# Minibinder mutations against a Pseudodesulfovibrio LysR family regulator

The target is a LysR family transcriptional regulator from Pseudodesulfovibrio.

Target sequence: MAPQPPTMRMHLWLETGEGVLFGMGRLMLLREIERHGSLKAAAAELGMSYRGAWGKIKKTEELLGTDLIDRGNCRRSGASLTPFAHELVMQFTQWFREVEDFALLSSRRYLPFVPDKFSEDMSLAQHDMPD

Starting binder sequence: SIEEIIKVLKELRKEVDIDIHLLDYEKLIARRRAKEQGDKEAKIAAKILKIIIDTLEKIKRILEKIIKKLKEALQ

The two are predicted to dock like this:
């Protein structure tokens, strides 16, 4: 059988002088918050401590100057994404897909082989087009 | 100078933060493999990554404390 092609890996994130602003990990955290309605449940699903997950969200909110989570009275039970966070998740996901597709397409011009897409990014980035 | 030291420490804190970010994503992938595919190696990798990430988080907090103390010393 023919040898398997290599798989292209890429990671997309934005940073400031203070560190990571937003990237694929925080994208997944926001999606799990939306799915579970709870930061605690989202963190548990992703194997993050609650404090760690909270810290990541708060840092991004601080750097952007706007809220990502609508918790009402802060820390109990329910949490949902703000309209801004909802848009950020959707647009960042689409941006990643377009960049990934272009990187795969353009690789044919420069590489002596055609790499495969990393399917587990697609699984983690499960689109929620109906949002 | 104290100002130069603060700048270097902030850059180090940023580098540590980026490492945490990259490793967190790899841990997410490993956790999913362990859960969905029964991948025993991925389960071990996720546990090791958690330990490394937790250690880096501690280092980042130490850097934050040092930066804060140095900024206070400038006052």
């Amino acid at each position: 059988m023919a040898p398997q092609p290599p798989t292209m890996r890429m990671h997309l994130w934005l940073e400031t002088g203070e560190g990571v602003l937003f990237g694929m990990g925080r994208l997944m955290l926001l999606r799990e918050i939306e799915r579970h309605g709870s930061l605690k449940a989202a963190a548990a699903e992703l194997g993050m401590s609650y404090r760690g997950a909270w810290g990541k969200i708060k840092k991004t909110e601080e750097l952007l100057g706007t809220d990502l989570i609508d918790r009402g009275n802060c820390r109990r039970s329910g949490a949902s994404l703000t309209p801004f966070a909802h848009e950020l998740v959707m647009q960042f996901t689409q941006w990643f897909r377009e960049v990934e597709d272009f990187a795969l397409l353009s690789s044919r011009r420069y590489l002596p082989f055609v790499p495969d897409k990393f399917s587990e990014d697609m699984s983690l980035a499960q689109h929620d087009m109906p949002d | 100078s104290i100002e130069e030291i603060i700048k270097v420490l902030k850059e180090l804190r940023k580098e540590v933060d980026i490492d945490i970010h990259l490793l967190d994503y790899e841990k997410l992938i490993a956790r999913r493999r362990a859960k969905e595919q029964g991948d025993k190696e991925a389960k071990i990798a996720a546990k090791i990554l958690k330990i490394i990430i937790d250690t880096l988080e501690k280092i980042k907090r130490i850097l934050e404390k040092i930066i804060k103390k140095l900024k206070e010393a400038l006052q």

Every structure described here is computed, and every gain, loss or lack of change is likewise a prediction rather than a measurement.

## Round 1: Position 61

Mutating binder arginine 61 to lysine is predicted to be neutral, so the starting design remains the incumbent. Arg61 lies near the target's Arg51, a pairing of like charges. Lysine keeps the positive charge but makes no consistent contact, and ending the close approach brings no evident benefit.

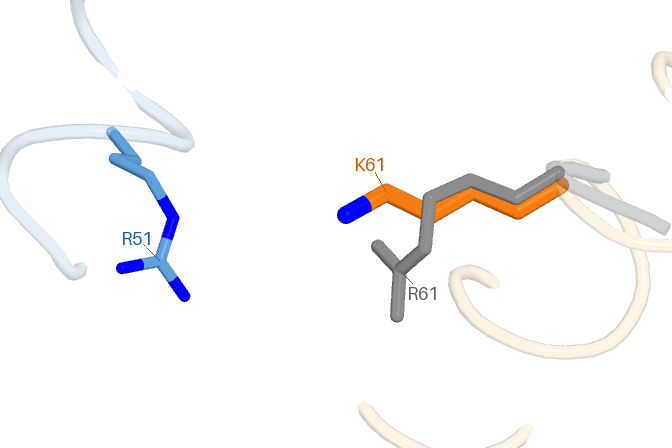
Arginine 61 to lysine beside target Arg51, with the old side chain in gray, the new one in orange and the target in blue. Throughout, dashed lines are the polar contacts of just the one model drawn; only those that persist from model to model count as bonds in the text.

## Round 2: Position 21

With binder histidine 21 changed to valine, predicted affinity decreases sharply. His21, on the first helix, hydrogen bonds to target His11 and rests against that residue, Trp13, Val20 and Gly23. The variant cannot be placed reliably on the target, perhaps because valine lacks a polar group and its branched side chain suits a helix poorly.

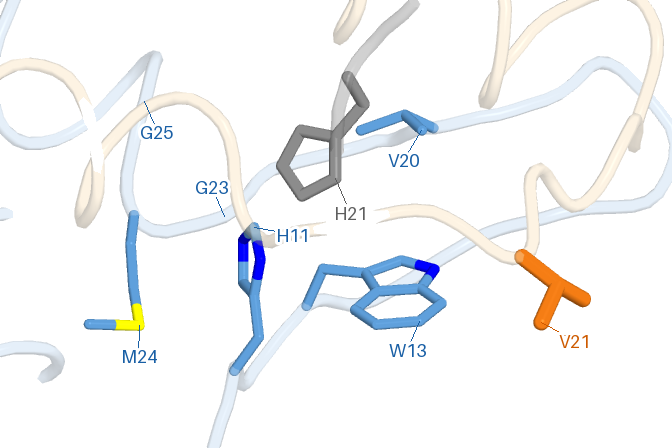
Histidine 21 to valine, overlaid on the earlier pose, with target His11, Trp13, Val20 and Gly23.

## Round 3: Positions 25, 27 and 61

The binder mutations tyrosine 25 to tryptophan, lysine 27 to methionine and arginine 61 to tryptophan are together predicted to boost binding, and the variant becomes the incumbent. Trp25 keeps the tyrosine's contacts with target His11 and Met24 but loses its hydrogen bond to Asp121. Met27 lies against target Gly47, whose backbone now hydrogen bonds to binder Lys50 instead of Lys27. Trp61 only grazes target Arg51 but removes the like-charge pairing. Added nonpolar surface may outweigh the losses, which include contacts from binder Lys14 and Leu22, though no single mutation can be credited.

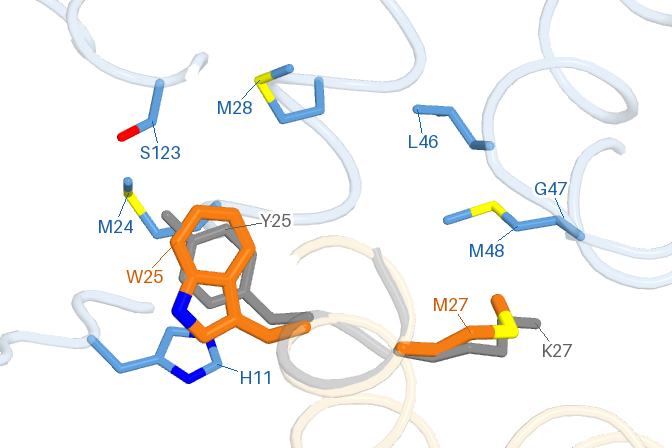
Tyrosine 25 to tryptophan and lysine 27 to methionine, near target His11, Met24 and Gly47.

## Round 4: Positions 13, 20 and 50

A binder combining arginine 13 to glutamine, isoleucine 20 to threonine and lysine 50 to tyrosine comes out behind in the prediction. Gln13 gives up a salt bridge with target Glu18, while position 20 stays marginal to the interface. Tyr50 exchanges the hydrogen bond to the target's Gly47 backbone for contact along Gly47, Met48 and Ser49. The new packing apparently fails to repay the lost polar interactions.

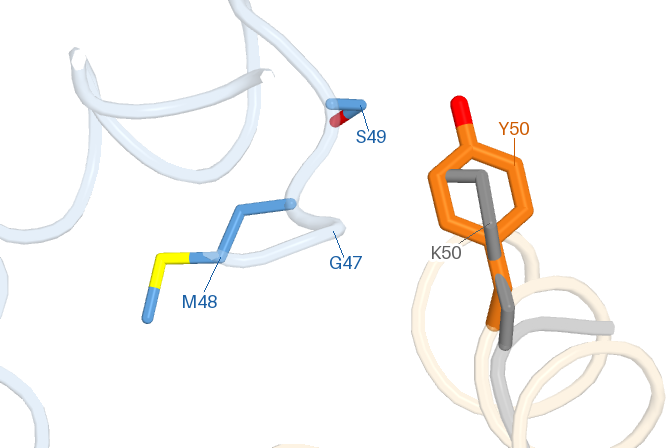
Lysine 50 to tyrosine, alongside target Gly47, Met48 and Ser49.

## Round 5: Positions 28 and 32

Predicted affinity is about the same after changing binder leucine 28 to phenylalanine and arginine 32 to glutamate, and the incumbent stands. Phe28 keeps contact with target Leu46, leaves Met28 and reaches Gly25 and Met48. Glu32 meets target Met122 as the arginine does. Both sites seem tolerant, although opposing effects could be cancelling.

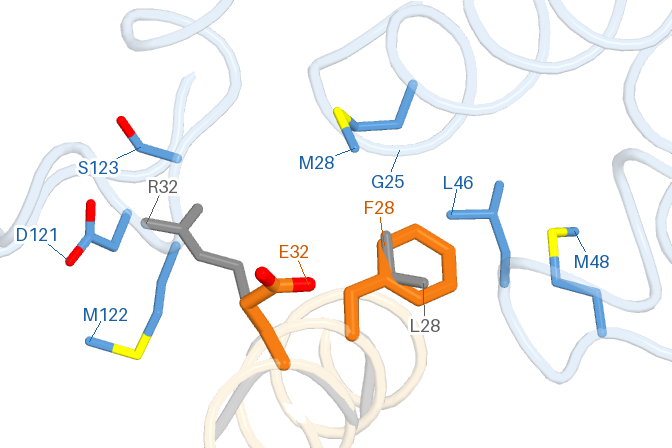
Leucine 28 to phenylalanine and arginine 32 to glutamate, with target Gly25, Met28, Leu46, Met48 and Met122.

## Round 6: Positions 14, 31 and 54

Changing binder lysine 14 to glutamine, arginine 31 to isoleucine and aspartate 54 to serine is predicted to diminish binding. Gln14 retains hydrogen bonds to the target but cannot form the lysine's salt bridge with Glu15. Arg31 hydrogen bonds to the backbone of target Ala44, Glu45 and Leu46, where a helix ends and exposes carbonyl groups; isoleucine has no side-chain donor and only skims the site. Asp54 has little contact to lose, so the other mutations are the likelier causes.

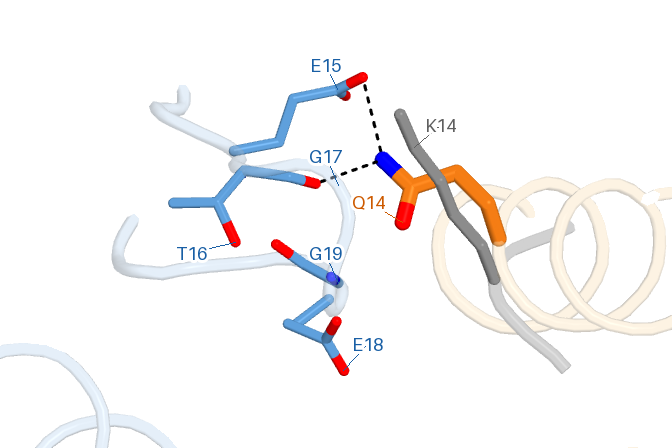
Lysine 14 to glutamine, beside the target stretch from Glu15 to Gly19.

## Round 7: Positions 14, 17, 33 and 54

Together, binder lysine 14 to glutamate, aspartate 17 to phenylalanine, arginine 33 to lysine and aspartate 54 to glutamate are predicted to be strongly deleterious. No dependable binding arrangement emerges. In the incumbent's pose, Glu14 would face the like charge of target Glu15, and Phe17 could not keep the aspartate's hydrogen bond to the target's Val20 backbone. These are more plausible culprits than the conservative changes at the peripheral positions 33 and 54.

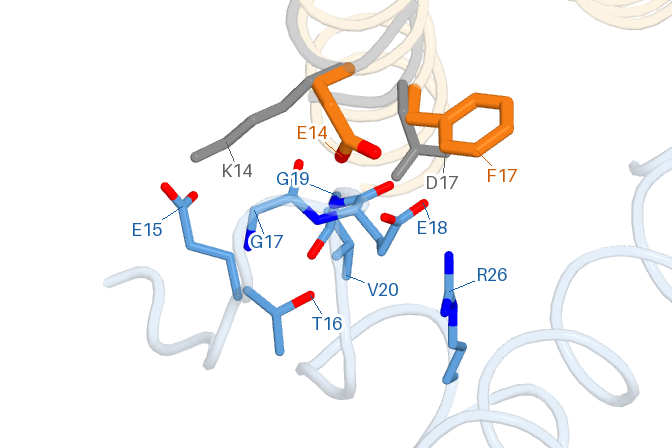
Lysine 14 to glutamate and aspartate 17 to phenylalanine, overlaid on the earlier pose, near target Glu15, Thr16 and Val20.

## Round 8: Positions 21 and 32

Predicted affinity increases with binder histidine 21 to asparagine and arginine 32 to histidine, and both are carried forward. Asn21 stays against target Trp13 and Val20 but no longer engages His11 or Gly23. His32 adds contact with target Glu120 while keeping Met122. The contacts do not clearly explain the gain, but they suggest that the hydrogen bond to target His11 is dispensable.

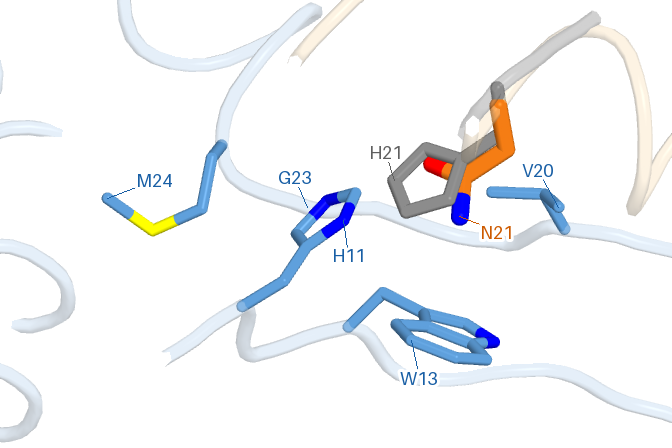
Histidine 21 to asparagine, with target His11, Trp13, Val20 and Gly23.

## Round 9: Positions 24, 28 and 32

The binder carrying aspartate 24 to asparagine, leucine 28 to valine and histidine 32 to phenylalanine falls behind the incumbent in the prediction. Uncharged Asn24 loses the salt bridge with target Lys56. The shorter Val28 reaches target Leu46 but not Met28, and Phe32 shifts from target Glu120 to Asp121 while retaining Met122. The lost charge pair is a reasonable suspect, although it is not tested alone here.

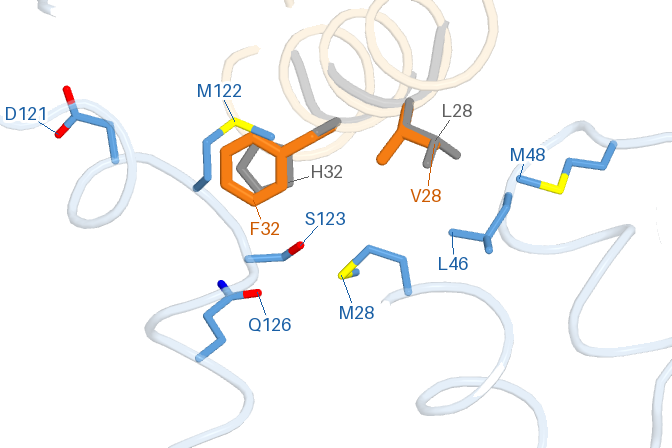
Histidine 32 to phenylalanine and leucine 28 to valine, near target Met28, Leu46, Asp121 and Met122.

## Round 10: Positions 22 and 33

Binder leucine 22 to phenylalanine and arginine 33 to alanine have a neutral predicted effect, and neither is kept. Phe22 loses the leucine's contact with target Trp13 and only brushes His11. Ala33 forfeits a salt bridge with target Glu120. Neither interaction appears essential in this design.

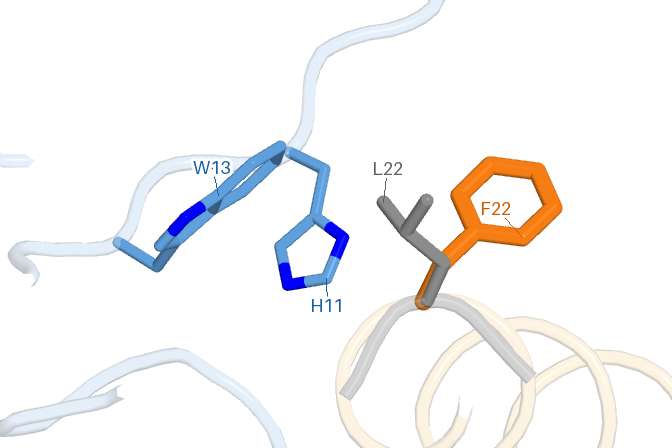
Leucine 22 to phenylalanine, beside target His11 and Trp13.

## Round 11: Positions 26, 27, 32 and 37

Mutating binder glutamate 26 to aspartate, methionine 27 to alanine, histidine 32 to phenylalanine and glutamine 37 to glutamate is predicted to diminish binding greatly. The placement of the binder becomes uncertain, so the reasons are conjectural. Asp26 may be too short to keep the salt bridge with target Arg9, and Ala27 offers little to cover target Gly47. Phe32 alters the contact around target Met122, while Glu37 would set a negative charge beside target Glu120, the glutamine's hydrogen-bond partner.

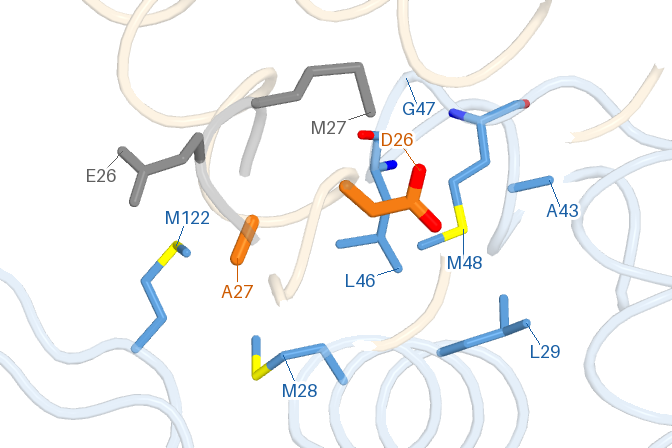
Methionine 27 to alanine and glutamate 26 to aspartate, overlaid on the earlier pose, with target Leu46, Gly47 and Met48.

## Round 12: Position 21

Binder asparagine 21 to valine comes out far behind in the prediction. Valine touches the same target residues, Trp13 and Val20, so the local contacts do not account for the drop. Elsewhere, binder Lys60 comes near the like-charged target Arg26. Together with round 2, the result suggests that position 21 prefers a polar side chain or tolerates branching near the backbone poorly.

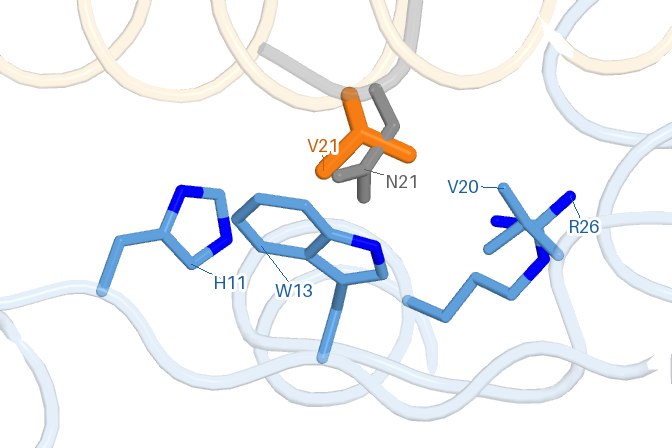
Asparagine 21 to valine, with target His11, Trp13, Val20 and Arg26.

## Round 13: Position 17

Predicted affinity decreases when binder aspartate 17 is changed to asparagine. Both residues lie against target Val20 and hydrogen bond to its backbone. With shape and contacts preserved, the missing negative charge is the likely cause: a carboxylate is a stronger acceptor than an amide, and the target's positive Arg26 and Lys59 are nearby.

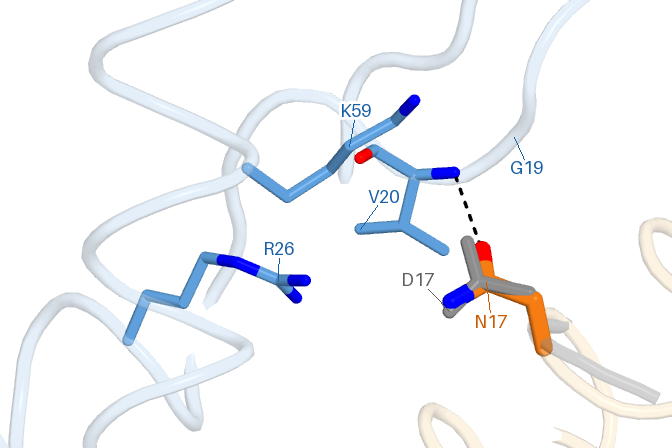
Aspartate 17 to asparagine, near target Val20, Arg26 and Lys59.

## Round 14: Position 31

Changing binder arginine 31 to proline is predicted to be highly deleterious. The hydrogen bonds to the backbone of target Ala44, Glu45 and Leu46 disappear, as does the contact with Gly47. Binder Lys35 also loses its salt bridge with target Glu45, and binder His32 leaves target Met122. Proline probably distorts the helix as well as removing the arginine's interactions.

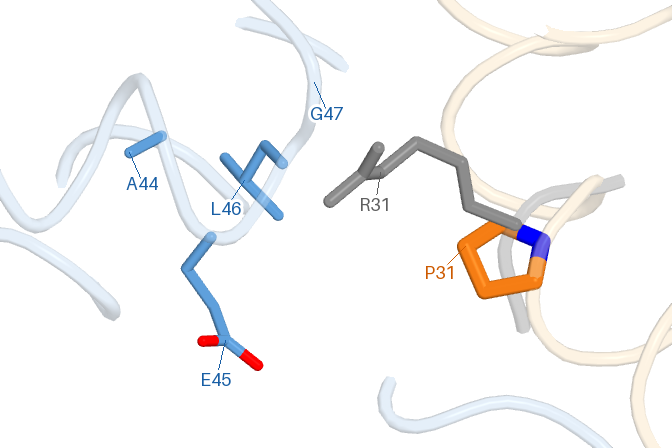
Arginine 31 to proline, facing target Ala44, Glu45, Leu46 and Gly47.

## Round 15: Position 24

The binder mutation aspartate 24 to tyrosine is predicted to diminish binding. The ring gains contact with target Gly25 and Met48, but the salt bridge with target Lys56 is lost. This single change supports the suspicion from round 9 that charge matters here, and added bulk does not appear to replace it.

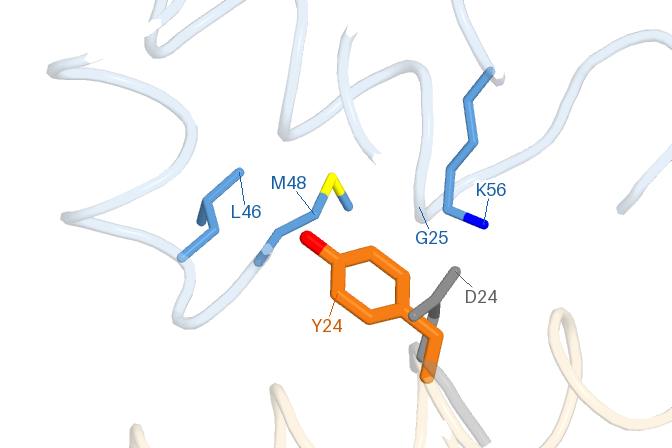
Aspartate 24 to tyrosine, with target Gly25, Met48 and Lys56.

## Round 16: Position 22

Binder leucine 22 to isoleucine is predicted to be beneficial, making this variant the incumbent. Both isomers rest against target Trp13, so the contacts offer no clear explanation. Isoleucine may simply fit the indole ring more closely.

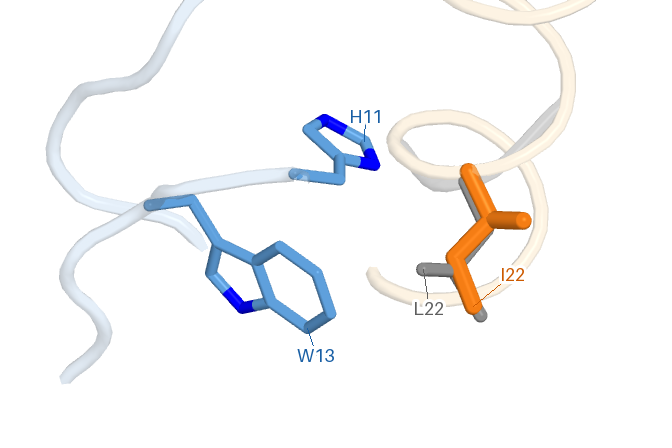
Leucine 22 to isoleucine, beside target His11 and Trp13.

## Round 17: Position 37

Predicted affinity is essentially unchanged by binder glutamine 37 to leucine, which is not kept. Leucine drops the hydrogen bond to target Glu120, and binder Trp25 loses contact with target Asp121. As in round 10, a polar interaction with target Glu120 seems to contribute little.

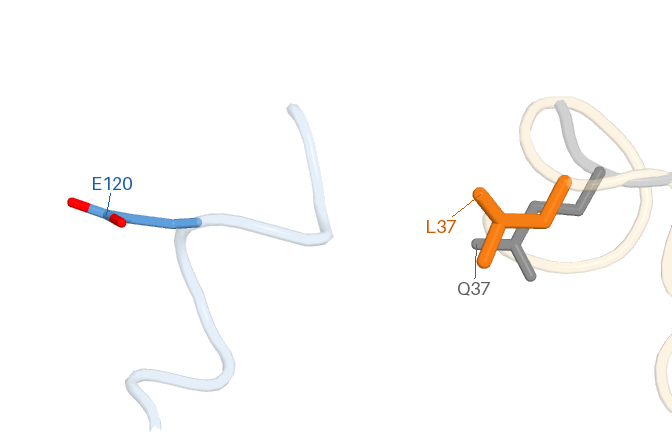
Glutamine 37 to leucine, near target Glu120.

## Round 18: Positions 24 and 32

With binder aspartate 24 to asparagine and histidine 32 to glutamate, predicted affinity decreases. Asn24 again loses the salt bridge with target Lys56. In this incumbent, His32 touches target Glu120 and Leu124 and hydrogen bonds to Ser123, whereas Glu32 meets only Met122. Glutamate at 32 is part of a neutral variant in round 5, which points toward position 24, though both mutations may contribute.

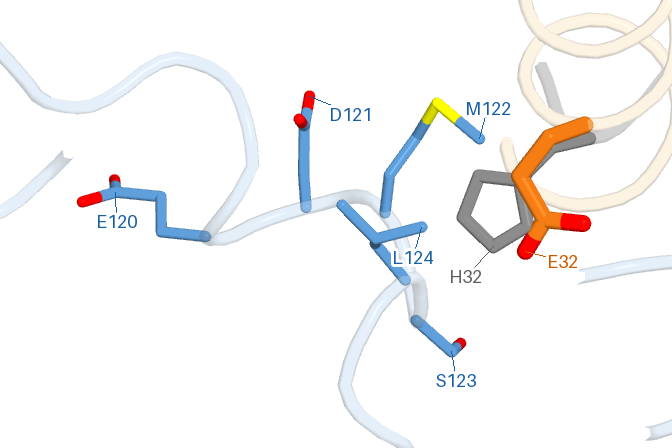
Histidine 32 to glutamate, beside the target segment from Glu120 to Leu124.

## Round 19: Positions 5, 12, 28 and 60

The binder with isoleucine 5 to glutamate, leucine 12 to alanine, leucine 28 to isoleucine and lysine 60 to tyrosine comes out ahead in the prediction and becomes the incumbent. Positions 5 and 12 make no lasting target contact before or after. Ile28 keeps target Leu46 but leaves Met28, and Tyr60 only grazes target Lys59. Elsewhere, binder Asp24 gains contact with target Met48 and binder Glu57 hydrogen bonds to target Ser49, while binder His32 leaves target Glu120. A subtle reseating of the helices may be responsible, but the gain cannot be assigned to one mutation.

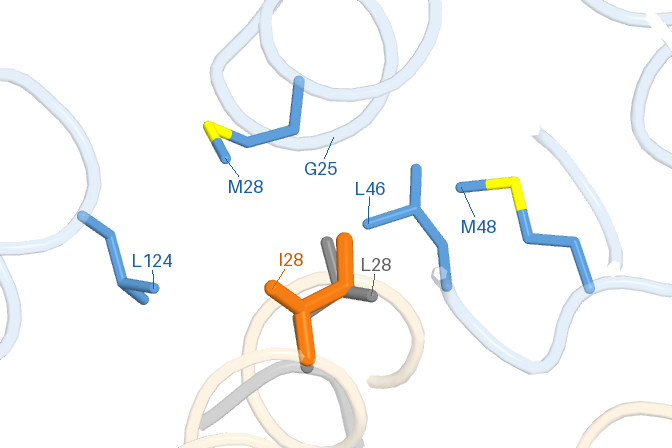
Leucine 28 to isoleucine, with target Met28, Leu46 and Met48.

## The final design

The round 19 variant is the best overall, carrying the mutations from rounds 3, 8, 16 and 19. It comes out far ahead of the starting design in the prediction, and its interface is modelled with confidence.

Final binder sequence: SIEEEIKVLKEARKEVDIDINILDWEMIIARHRAKEQGDKEAKIAAKILKIIIDTLEKIYWILEKIIKKLKEALQ

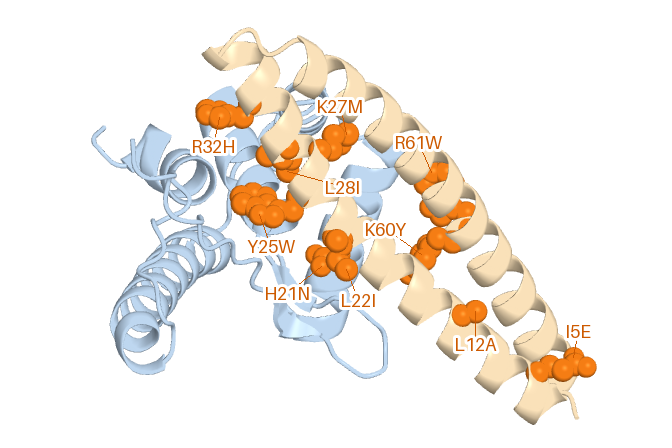
The final complex, with the target in pale blue, the binder in pale orange and side chains that differ from the start as orange spheres.

## What the predictions favor

The binder's first helix carries most of the interface, and single mutations give the clearest guidance. The predictions favor aspartate at binder position 17, which engages the target's Val20 backbone and, in the final design, Lys59. They also favor aspartate at 24, opposite target Lys56. Beside target Trp13, they favor asparagine or histidine over valine at 21, and isoleucine over leucine at 22. Arginine at 31 suits the exposed backbone of target Ala44 to Leu46.

Combined mutations give less certain support for binder Trp25 against target His11, Met24 and Met28, binder Met27 against target Gly47 and Met48, and a sizeable nonpolar residue at 28 against target Leu46. They likewise suggest keeping binder Arg13, Lys14 and Glu26, which pair with target Glu18, Glu15 and Arg9, respectively. Polar contacts from binder positions 33 and 37 to target Glu120 appear optional.

The predictions argue against removing the charge at binder positions 17 or 24, placing valine at 21 or introducing proline at 31. More tentatively, they also disfavor an acidic residue at 14, or extra aromatic packing gained at the cost of a salt bridge or backbone hydrogen bond.